# Side-chain swaps in a nanobody against a fasciclin domain-containing protein

The target is a fasciclin domain-containing protein from Sphingobacterium.

Target sequence: MKKIIFNSKKILFLGLSIFALLASCAKDDYYIDGGLANPHFDGTMLEYFDSKPRQFDTIAQIIRLAEMEEIFSTGDITFFAPSDDCIKRFIGTINTDGLNRDLYNSLLDTIVNLSDVSPEIWQAYLTPLIFKSKKLLADYPQVDFNLLNVHGGQNYISEWQTVSNIGVVFNDAVSADGKSVLKYLGYRQLNFTPFYANSATIDNNNTIPVASSDIQPTNGAVHVLDYTRRDRTIRLTYEIRQLIFDSKR

Starting nanobody, numbered sequentially along the chain: EVQLVESGGGVVQPGRSLRLSCAASGFTFRIHVMHWVRQAPGKGLEWIGWINFLGQTDYNPSLKSLVTISRDDSTNTLYLQMNSLRAEDTAIYYCARIRFFLGPDSSDYWGKGTLVTVSS

Predicted starting complex, target first:
């Protein structure tokens, strides 16, 4: 009985590896392969971002502008980190959809430097993504968006006292012969749903999948958000846009 | 300097409703989490609830059906709506700016409070 369950774990690992490779064509920076990525980083969370300037130079600058170096250097936290590409799309240019085109069309000063945004607004951007205590993917409950009454994830309160749902999607696997779907035996993926006002509704439109999970600096865990599922899943970012826009009037 | 000034207290009859106000100055009100706390005569502090910059609220479970916290960011004003008041709701009501994480200006700030007396 237990040995049969152990053999099912081997099938699970094989299925997970196959799906991880297919998924990693878009998200390969943080998957565990032993040679290219190490989930453990021998340094603080802020040092981790400094060591990866191609992906996290913008986040590292924002942490410093927000005067939050201490939290990212000495805390025991979990951080759901936006990528630099997400932040660049959020700000945009006068020629692209984004904050700067809205500012330009409203005859307001655009964001030329990250320091054009006040430290307090950058704090409001970062702190909803920061949670007390280190938590890894395995520490979060299951979420199934087609079965929320059974697998609804869990609501968590951030360091800015904002509410988000966090849960793990258990993807289906395909059998080795390609003919059977094995429910919940595929790869695991964290999903992050920031709430707005007193809404507690989650769905595929307001949920942000994690592209890379379980990055482990010395002071906690980093989970990198994938904002490529865009319009409706960036509700928190929309509120930050409105704060910046109003500060320019 | 951070200032919080509560108003709207007074004597009310049981079963009535009352709205308290808290005028805030000396900080960027719009981005801060704000709290209401009360202290009944001879008792400790009792947390009522908070409201964040996204408009999300959380309440003491024993009070949740009786209170509503709101904010007006255009006037820097925090509100507490209380319904179906009882004699046990007699207390000094405080608004507060409380931060739970270490960052610049992590100090707690409290108003002087406003007295609500519920009596028939």
């Amino acid at each position: 009985m237990k040995k049969i369950i152990f053999n099912s774990k081997k099938i699970l690992f094989l299925g997970l590896s196959i799906f991880a490779l297919l998924a990693s064509c878009a998200k390969d920076d943080y998957y565990i392969d032993g040679g290219l990525a190490n989930p453990h980083f021998d340094g603080t969370m802020l040092e981790y971002f400094d060591s990866k300037p191609r992906q996290f130079d913008t986040i590292a600058q924002i942490i410093r502008l927000a005067e939050m170096e201490e939290i990212f250097s000495t805390g025991d936290i979990t951080f759901f980190a936006p990528s630099d590409d997400c932040i660049k799309r959020f700000i945009g240019t006068i020629n692209t959809d984004g904050l700067n085109r809205d500012l330009y069309n409203s005859l307001l000063d655009t964001i030329v430097n990250l320091s054009d945004v006040s430290p307090e607004i950058w704090q409001a951007y970062l702190t909803p993504l920061i949670f007390k205590s280190k938590k890894l993917l395995a520490d979060y409950p299951q979420v199934d968006f087609n079965l929320l009454n059974v697998h609804g994830g869990q609501n968590y309160i951030s360091e800015w006292q904002t509410v988000s749902n966090i849960g793990v999607v258990f993807n289906d696997a395909v059998s080795a012969d390609g003919k059977s779907v094995l429910k919940y035996l595929g790869y695991r993926q964290l999903n992050f749903t920031p709430f707005y006002a007193n809404s507690a509704t989650i769905d595929n439109n307001n949920t942000i999948p994690v592209a890379s999970s379980d990055i482990q600096p010395t002071n906690g865990a980093v989970h990198v958000l994938d904002y490529t599922r865009r319009d409706r899943t960036i509700r928190l970012t929309y509120e930050i846009r409105q704060l910046i826009f109003d500060s320019k009037r | 300097e951070v200032q919080l000034v509560e108003s709207g207290g007074g004597v009310v009859q049981p079963g009535r409703s009352l709205r308290l106000s808290c005028a805030a100055s000396g900080f960027t009100f719009r981005i801060h989490v704000m709290h209401w706390v009360r202290q009944a005569p001879g008792k400790g502090l009792e947390w009522i609830g908070w409201i964040n910059f996204l408009g999300q609220t959380d309440y003491n479970p024993s009070l949740k059906s009786l209170v509503t916290i709101s904010r007006d960011d255009s006037t820097n004003t925090l509100y507490l709506q209380m319904n179906s008041l009882r004699a046990e709701d007699t207390a000094i009501y405080y608004c507060a700016r409380i931060r739970f994480f270490l960052g610049p200006d992590s100090s707690d700030y409290w108003g002087k409070g406003t007295l609500v007396t519920v009596s028939s």

All structures and outcomes here are computed from predicted interfaces, not measured.

## Polar contacts in CDR2 and CDR3

The first mutant carries Gln56→Val in the binder's CDR2. The glutamine lies against the target's Thr162, Val163, Phe195 and Ala197, and hydrogen-bonds to the backbone of the last three. Predicted affinity falls, and the mutant cannot be placed on the target with confidence. Valine is shorter and has no amide, so it probably cannot reach and pair with that stretch of backbone. The starting design remains the template, the design on which further swaps are made.

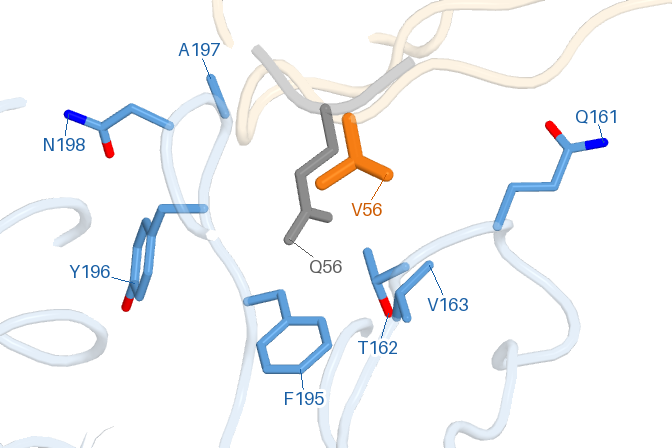
Gln56→Val, with the old side chain in gray, the new one in orange, and target residues including Val163, Phe195 and Ala197 in blue. These views use one predicted model apiece and draw its polar contacts as dashes; the text goes by what most predictions agree on, which may be fewer bonds.

In CDR3, Arg99→Tyr replaces a residue that hydrogen-bonds to the target's Gln123 and rests against its Trp160. The mutant ranks worse and is set aside. No reliable pose emerges, but a rigid phenol ring plausibly cannot serve both partners as the long, flexible arginine does.

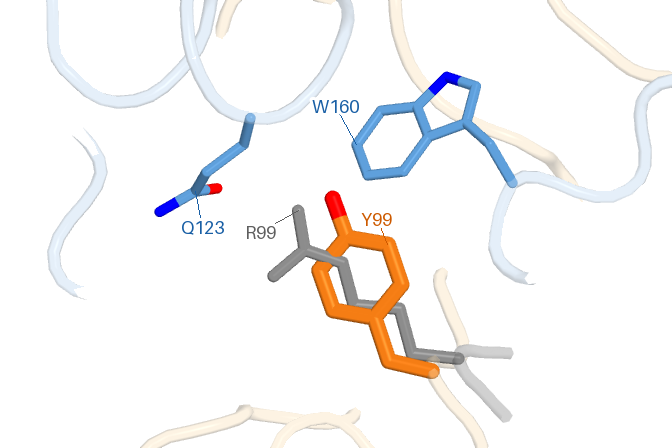
Arg99→Tyr beside the target's Gln123 and Trp160.

## Around the target's Gln161 and Thr162

The next mutant combines Val33→Ala in CDR1 with Phe100→Tyr in CDR3. Both old residues touch the target's Gln161, and the valine also touches its Trp160. Predicted affinity rises, and both swaps enter the template. Ala33 and Tyr100 still meet Gln161, although the alanine no longer reaches Trp160 and the binder's Phe53 loses contact with the target's Pro128. A smaller residue at 33 may ease crowding, while tyrosine keeps the ring and adds a water-friendly hydroxyl. The contacts do not explain the gain, however, and neither swap can be credited alone.

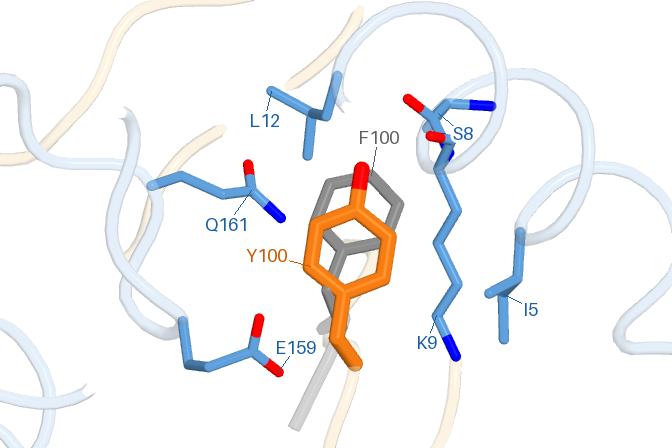
Phe100→Tyr near the target's Glu159 and Gln161, with the old binder laid onto the new pose.

Leu54→Arg changes a CDR2 residue that sits against the target's Thr162, Tyr196 and Glu239, its backbone hydrogen-bonded to that of the target's Ala197. This mutant ranks far worse, so leucine stays. The prediction finds no convincing pose. Although the nearby glutamate might seem to invite a positive charge, the site probably depends on the close fit of a compact, nonpolar side chain.

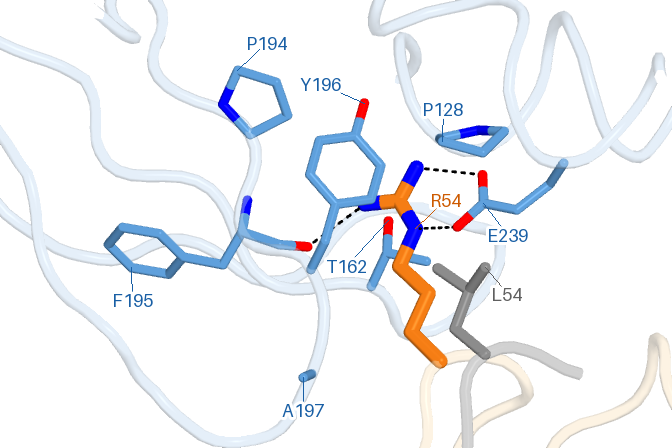
Leu54→Arg among the target's Thr162, Tyr196, Ala197 and Glu239.

Trp50→Val in CDR2 comes together with Asp108→Tyr in CDR3. The tryptophan covers the target's Ile157 and Gln161, whereas the aspartate only grazes its Ile5. Predicted affinity falls sharply, and neither swap is kept. With no trustworthy pose to inspect, loss of the broad indole ring is the likelier cause, though this pair cannot separate the two effects.

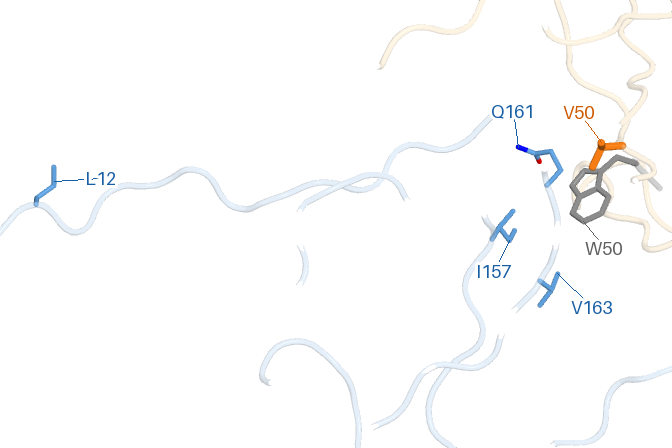
Trp50→Val near the target's Ile157, Gln161 and Val163.

## The tip of CDR3

Pro104→Lys replaces a proline that touches the target's Glu67 and Gln123. Predicted affinity is essentially unchanged, and the template keeps its proline. The binder shifts on the target, and the lysine finds no lasting partner, not even the acidic Glu67. The proline's contacts therefore seem to contribute little, and a nearby opposite charge does not guarantee a salt bridge.

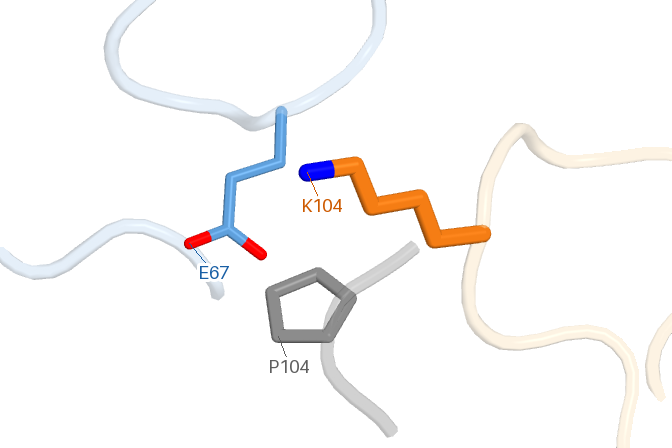
Pro104→Lys near the target's Glu67, with the old binder superposed on the new pose.

In the same loop, Phe101→Ser changes a residue in contact with the target's Met68, Ile71, Thr127 and Trp160. The result is a large fall in predicted affinity, and phenylalanine is retained. The mutant's placement is uncertain. These target residues form a mostly hydrophobic patch, which a phenyl ring can shield from water and a small, polar serine presumably cannot.

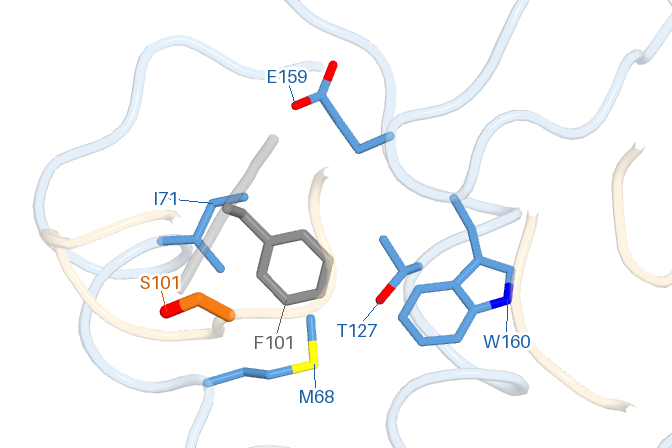
Phe101→Ser by the target's Met68, Ile71, Thr127 and Trp160, with the mutant laid onto the template's pose.

## The CDR2 face and its neighbors

Leu54→Asn is paired with Pro104→Lys. In the template, the leucine meets the target's Thr162, Tyr196 and Glu239, and the proline meets its Glu67 and Gln123. The pair ranks far worse and is dropped, with no dependable pose predicted. Because Pro104→Lys alone makes little difference, the evidence points to position 54. Asparagine is close to leucine in size, but its polar amide is probably costly to bury there.

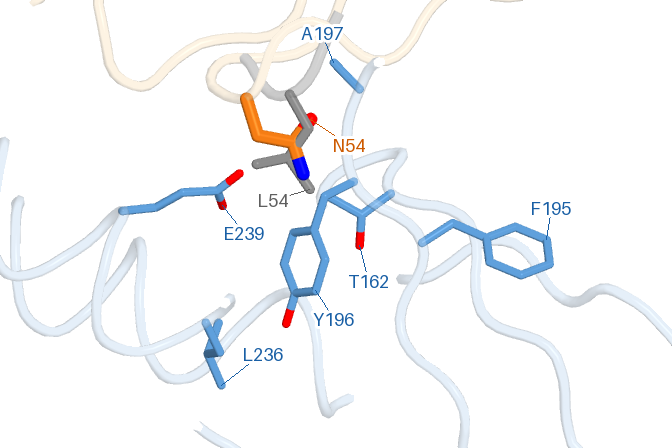
Leu54→Asn beside the target's Thr162, Tyr196, Leu236 and Glu239.

Leu54→Gln with Pro104→Arg alters the same two binder residues, starting from the same contacts. Predicted affinity falls steeply, leaving the template as it is. The model again settles on no clear arrangement. Arginine at 104 has not been tested alone, but the result fits the idea that position 54 tolerates polar side chains poorly, whatever their length.

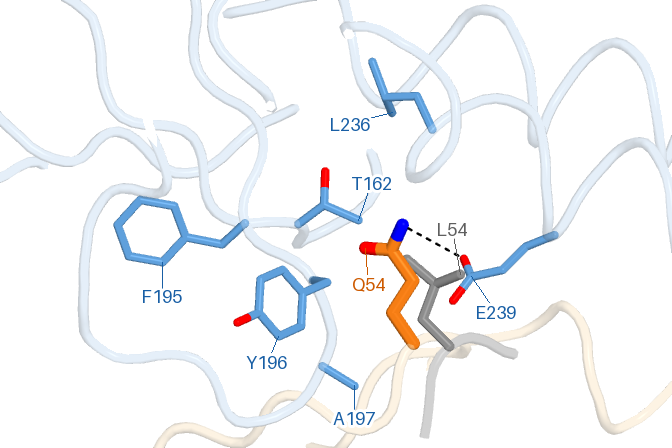
Leu54→Gln with the target's Thr162, Tyr196, Ala197 and Glu239.

Trp50→Ala is a single swap of the tryptophan that lies over the target's Ile157 and Gln161. It ranks far worse and is not carried forward. No pose is predicted with confidence, and a methyl group is unlikely to fill the space the indole leaves. Losing the tryptophan can thus be enough for a large drop, which supports the earlier reading of Trp50→Val.

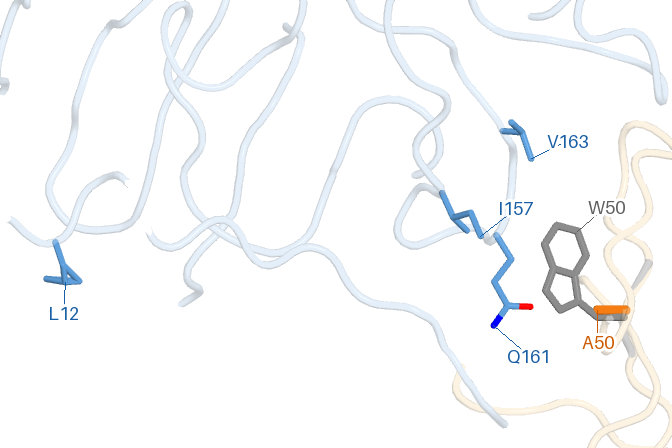
Trp50→Ala beside the target's Ile157, Gln161 and Val163.

Another mutant joins Gln56→Ile to Asp108→Tyr. The glutamine touches the target's Val163, Phe195 and Ala197 and hydrogen-bonds to their backbone, while the aspartate just brushes its Ile5. Predicted affinity falls a long way, and both swaps are discarded. The complex is too uncertain to show new contacts. Like valine, isoleucine branches close to the backbone and has no side-chain hydrogen bonds to offer, so the same explanation may apply, though Tyr108 could add to the loss.

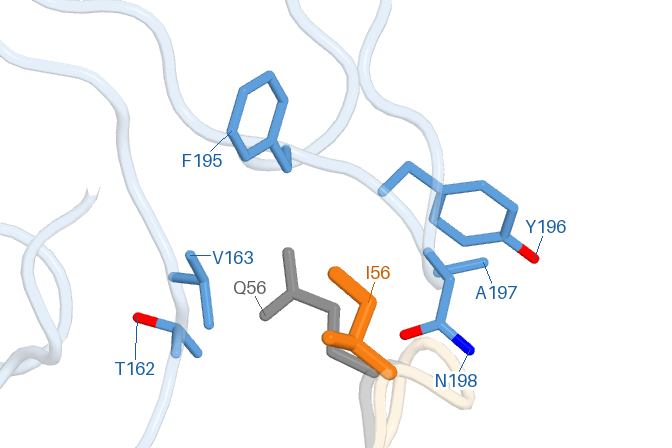
Gln56→Ile near the target's Val163, Phe195 and Ala197, with the mutant superposed on the template's pose.

Asn52→Ser and Asp58→Asn both lie in CDR2. Asn52 touches the target's Gln161 and hydrogen-bonds to its backbone, and Asp58 makes only glancing contact with the target's Ile157. This mutant ranks better and becomes the template. The pose shifts: Ser52 now rests on the target's Thr162, as does the binder's Gln56, while Asn58 still only skims Ile157. The smaller serine may let the loop settle more comfortably, or removing the charge at 58 may help. Either way, a design can give up a hydrogen bond and still improve.

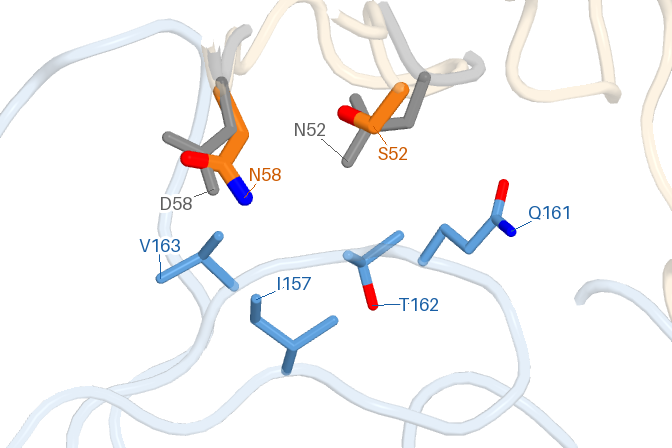
Asn52→Ser and Asp58→Asn with the target's Ile157, Gln161, Thr162 and Val163.

Next come Ile31→Val in CDR1 and Leu54→Val in CDR2. The isoleucine touches the target's Glu120 and Leu243, and the leucine its Thr162 and Glu239. Their backbones hydrogen-bond to the target's Trp160 and Ala197, respectively. Predicted affinity falls sharply, so the template stands.

Val31 keeps the isoleucine's contacts. Val54 keeps the backbone bond and Glu239 but trades Thr162 for the target's Tyr196. Nearby, the binder's Gln56 comes away from Thr162 and Ala197, and its Thr57 loses a backbone hydrogen bond to the target's Asn198. These changes cluster in CDR2, suggesting that position 54 needs leucine's shape as well as its nonpolar character, although an effect at 31 cannot be excluded.

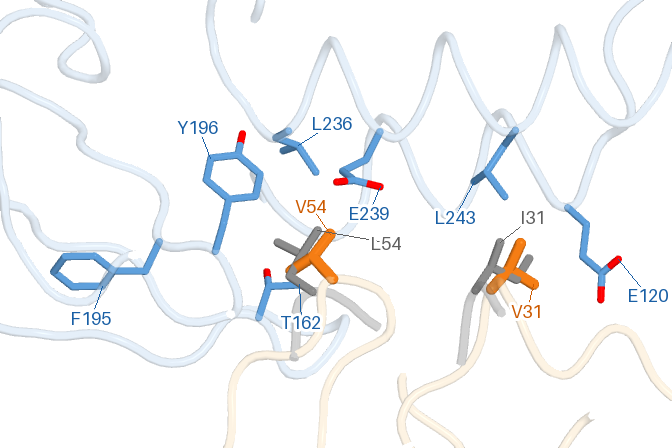
Leu54→Val and Ile31→Val among the target's Glu120, Thr162, Tyr196, Glu239 and Leu243.

## CDR1 and CDR3 around the target's Trp160

Gly103→Leu changes a CDR3 residue that has no consistent contact with the target. Predicted affinity rises, and the swap joins the template. The leucine reaches the target's Met68, Ile71 and Trp160, the hydrophobic patch seen earlier with the binder's Phe101. Burying nonpolar surface there probably outweighs the accompanying loss of the backbone hydrogen bond from the binder's Thr57 to the target's Asn198.

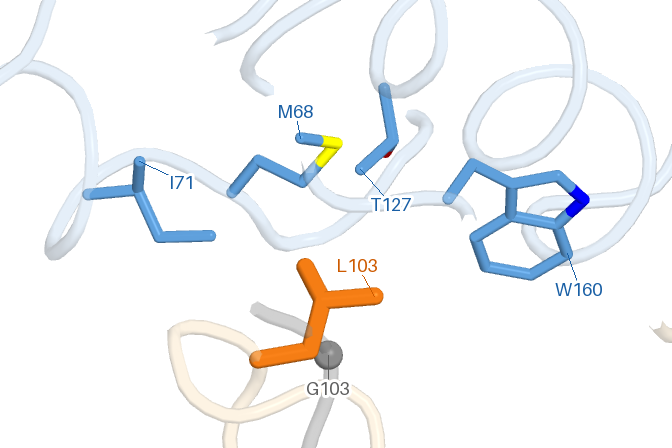
Gly103→Leu with the target's Met68, Ile71, Thr127 and Trp160, the old binder laid onto the new pose.

His32→Arg in CDR1 is combined with Tyr100→His in CDR3. His32 hydrogen-bonds to the target's Glu120 and touches its Trp160, while Tyr100 lies against the target's Trp160 and Gln161. The mutant ranks far worse and is left behind.

Both new residues touch Trp160, but Arg32 makes no bond to Glu120, and His100 gives up Gln161 while gaining a hydrogen bond to the backbone of the target's Glu159. The binder's Ile98 also loses its backbone bond to Gln161, and its Trp50 parts from the target's Val163. The new bond apparently cannot make up for these losses, though each swap's share is unknown.

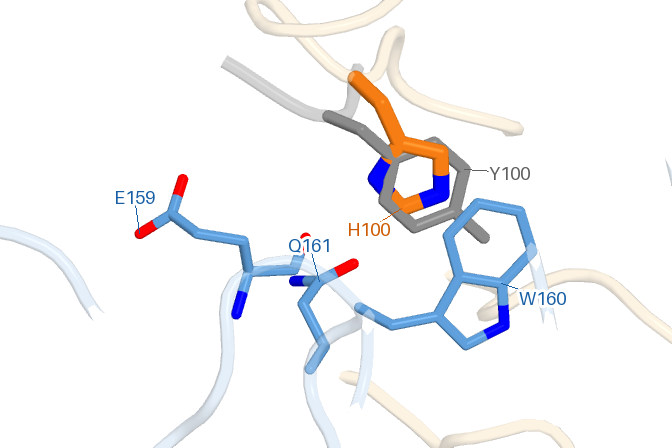
Tyr100→His beside the target's Glu159, Trp160 and Gln161.

Ile31→Ser accompanies Tyr100→Val. The isoleucine now contacts the target's Glu120, Ala124, Trp160 and Leu243, with a backbone hydrogen bond to Trp160, and the tyrosine contacts the target's Trp160 and Gln161. A large fall in predicted affinity follows, and neither swap is adopted. No credible pose is found. Both swaps shrink side chains that touch Trp160, so lost packing is a plausible cause, but it cannot be assigned to either one.

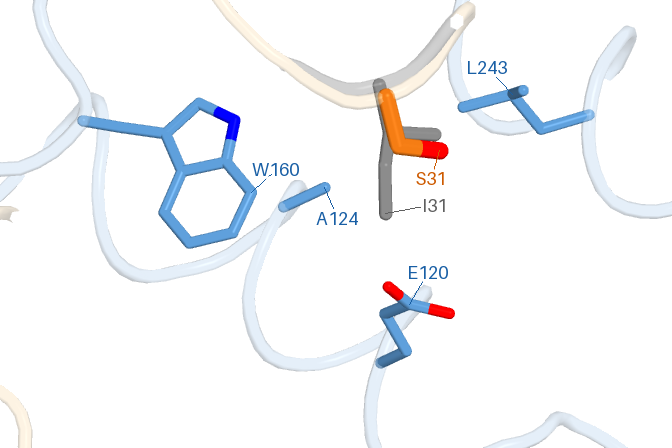
Ile31→Ser near the target's Glu120, Ala124, Trp160 and Leu243, with the mutant laid onto the template's pose.

## The whole interface

The best design carries Val33→Ala, Asn52→Ser, Asp58→Asn, Phe100→Tyr and Gly103→Leu. It ranks far better than the starting nanobody, and its interface is predicted with moderate confidence.

Final sequence: EVQLVESGGGVVQPGRSLRLSCAASGFTFRIHAMHWVRQAPGKGLEWIGWISFLGQTNYNPSLKSLVTISRDDSTNTLYLQMNSLRAEDTAIYYCARIRYFLLPDSSDYWGKGTLVTVSS

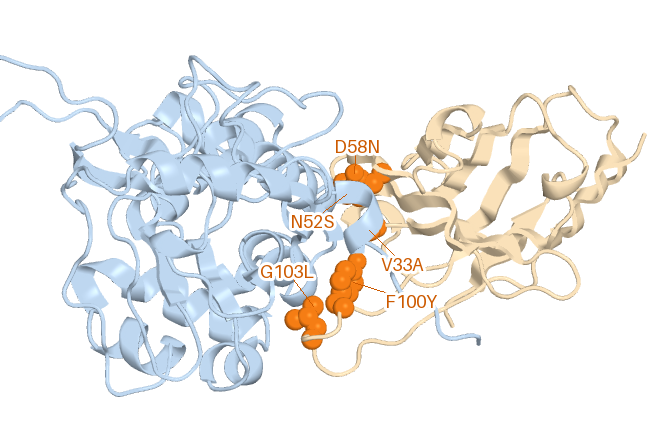
The final complex, with the target in pale blue, the binder in pale orange and the side chains that differ from the start as orange spheres.

The predictions favor a binder that closely surrounds the target's Trp160, Gln161 and Thr162. On the binder, that means a broad tryptophan ring at 50 and, judging from paired swaps, isoleucine at 31, histidine at 32 and a large aromatic residue at 100. Small side chains at 33 and 52 and a neutral one at 58 suit this arrangement, though none is tested alone. Backbone hydrogen bonds from the binder's Ile98 and Arg99 also hold the target's Gln161.

On either side of this core, the predictions favor well-fitted nonpolar side chains: the binder's Leu54 against the target's Thr162, Tyr196 and Glu239, and its Leu103 on the target's Met68, Ile71 and Trp160. They also favor keeping the binder's Phe101 and its long, polar Gln56 and Arg99. That evidence comes from earlier templates, since in the final model Phe101 is no longer among the main contacts and Gln56 touches only the target's Val163.

The binder swaps to avoid are small residues at 50 or 101, polar, charged or probably even shorter nonpolar ones at 54, branched nonpolar ones at 56, and tyrosine at 99. Adding positive charge near the target's glutamates brings no predicted gain in any mutant that carries it.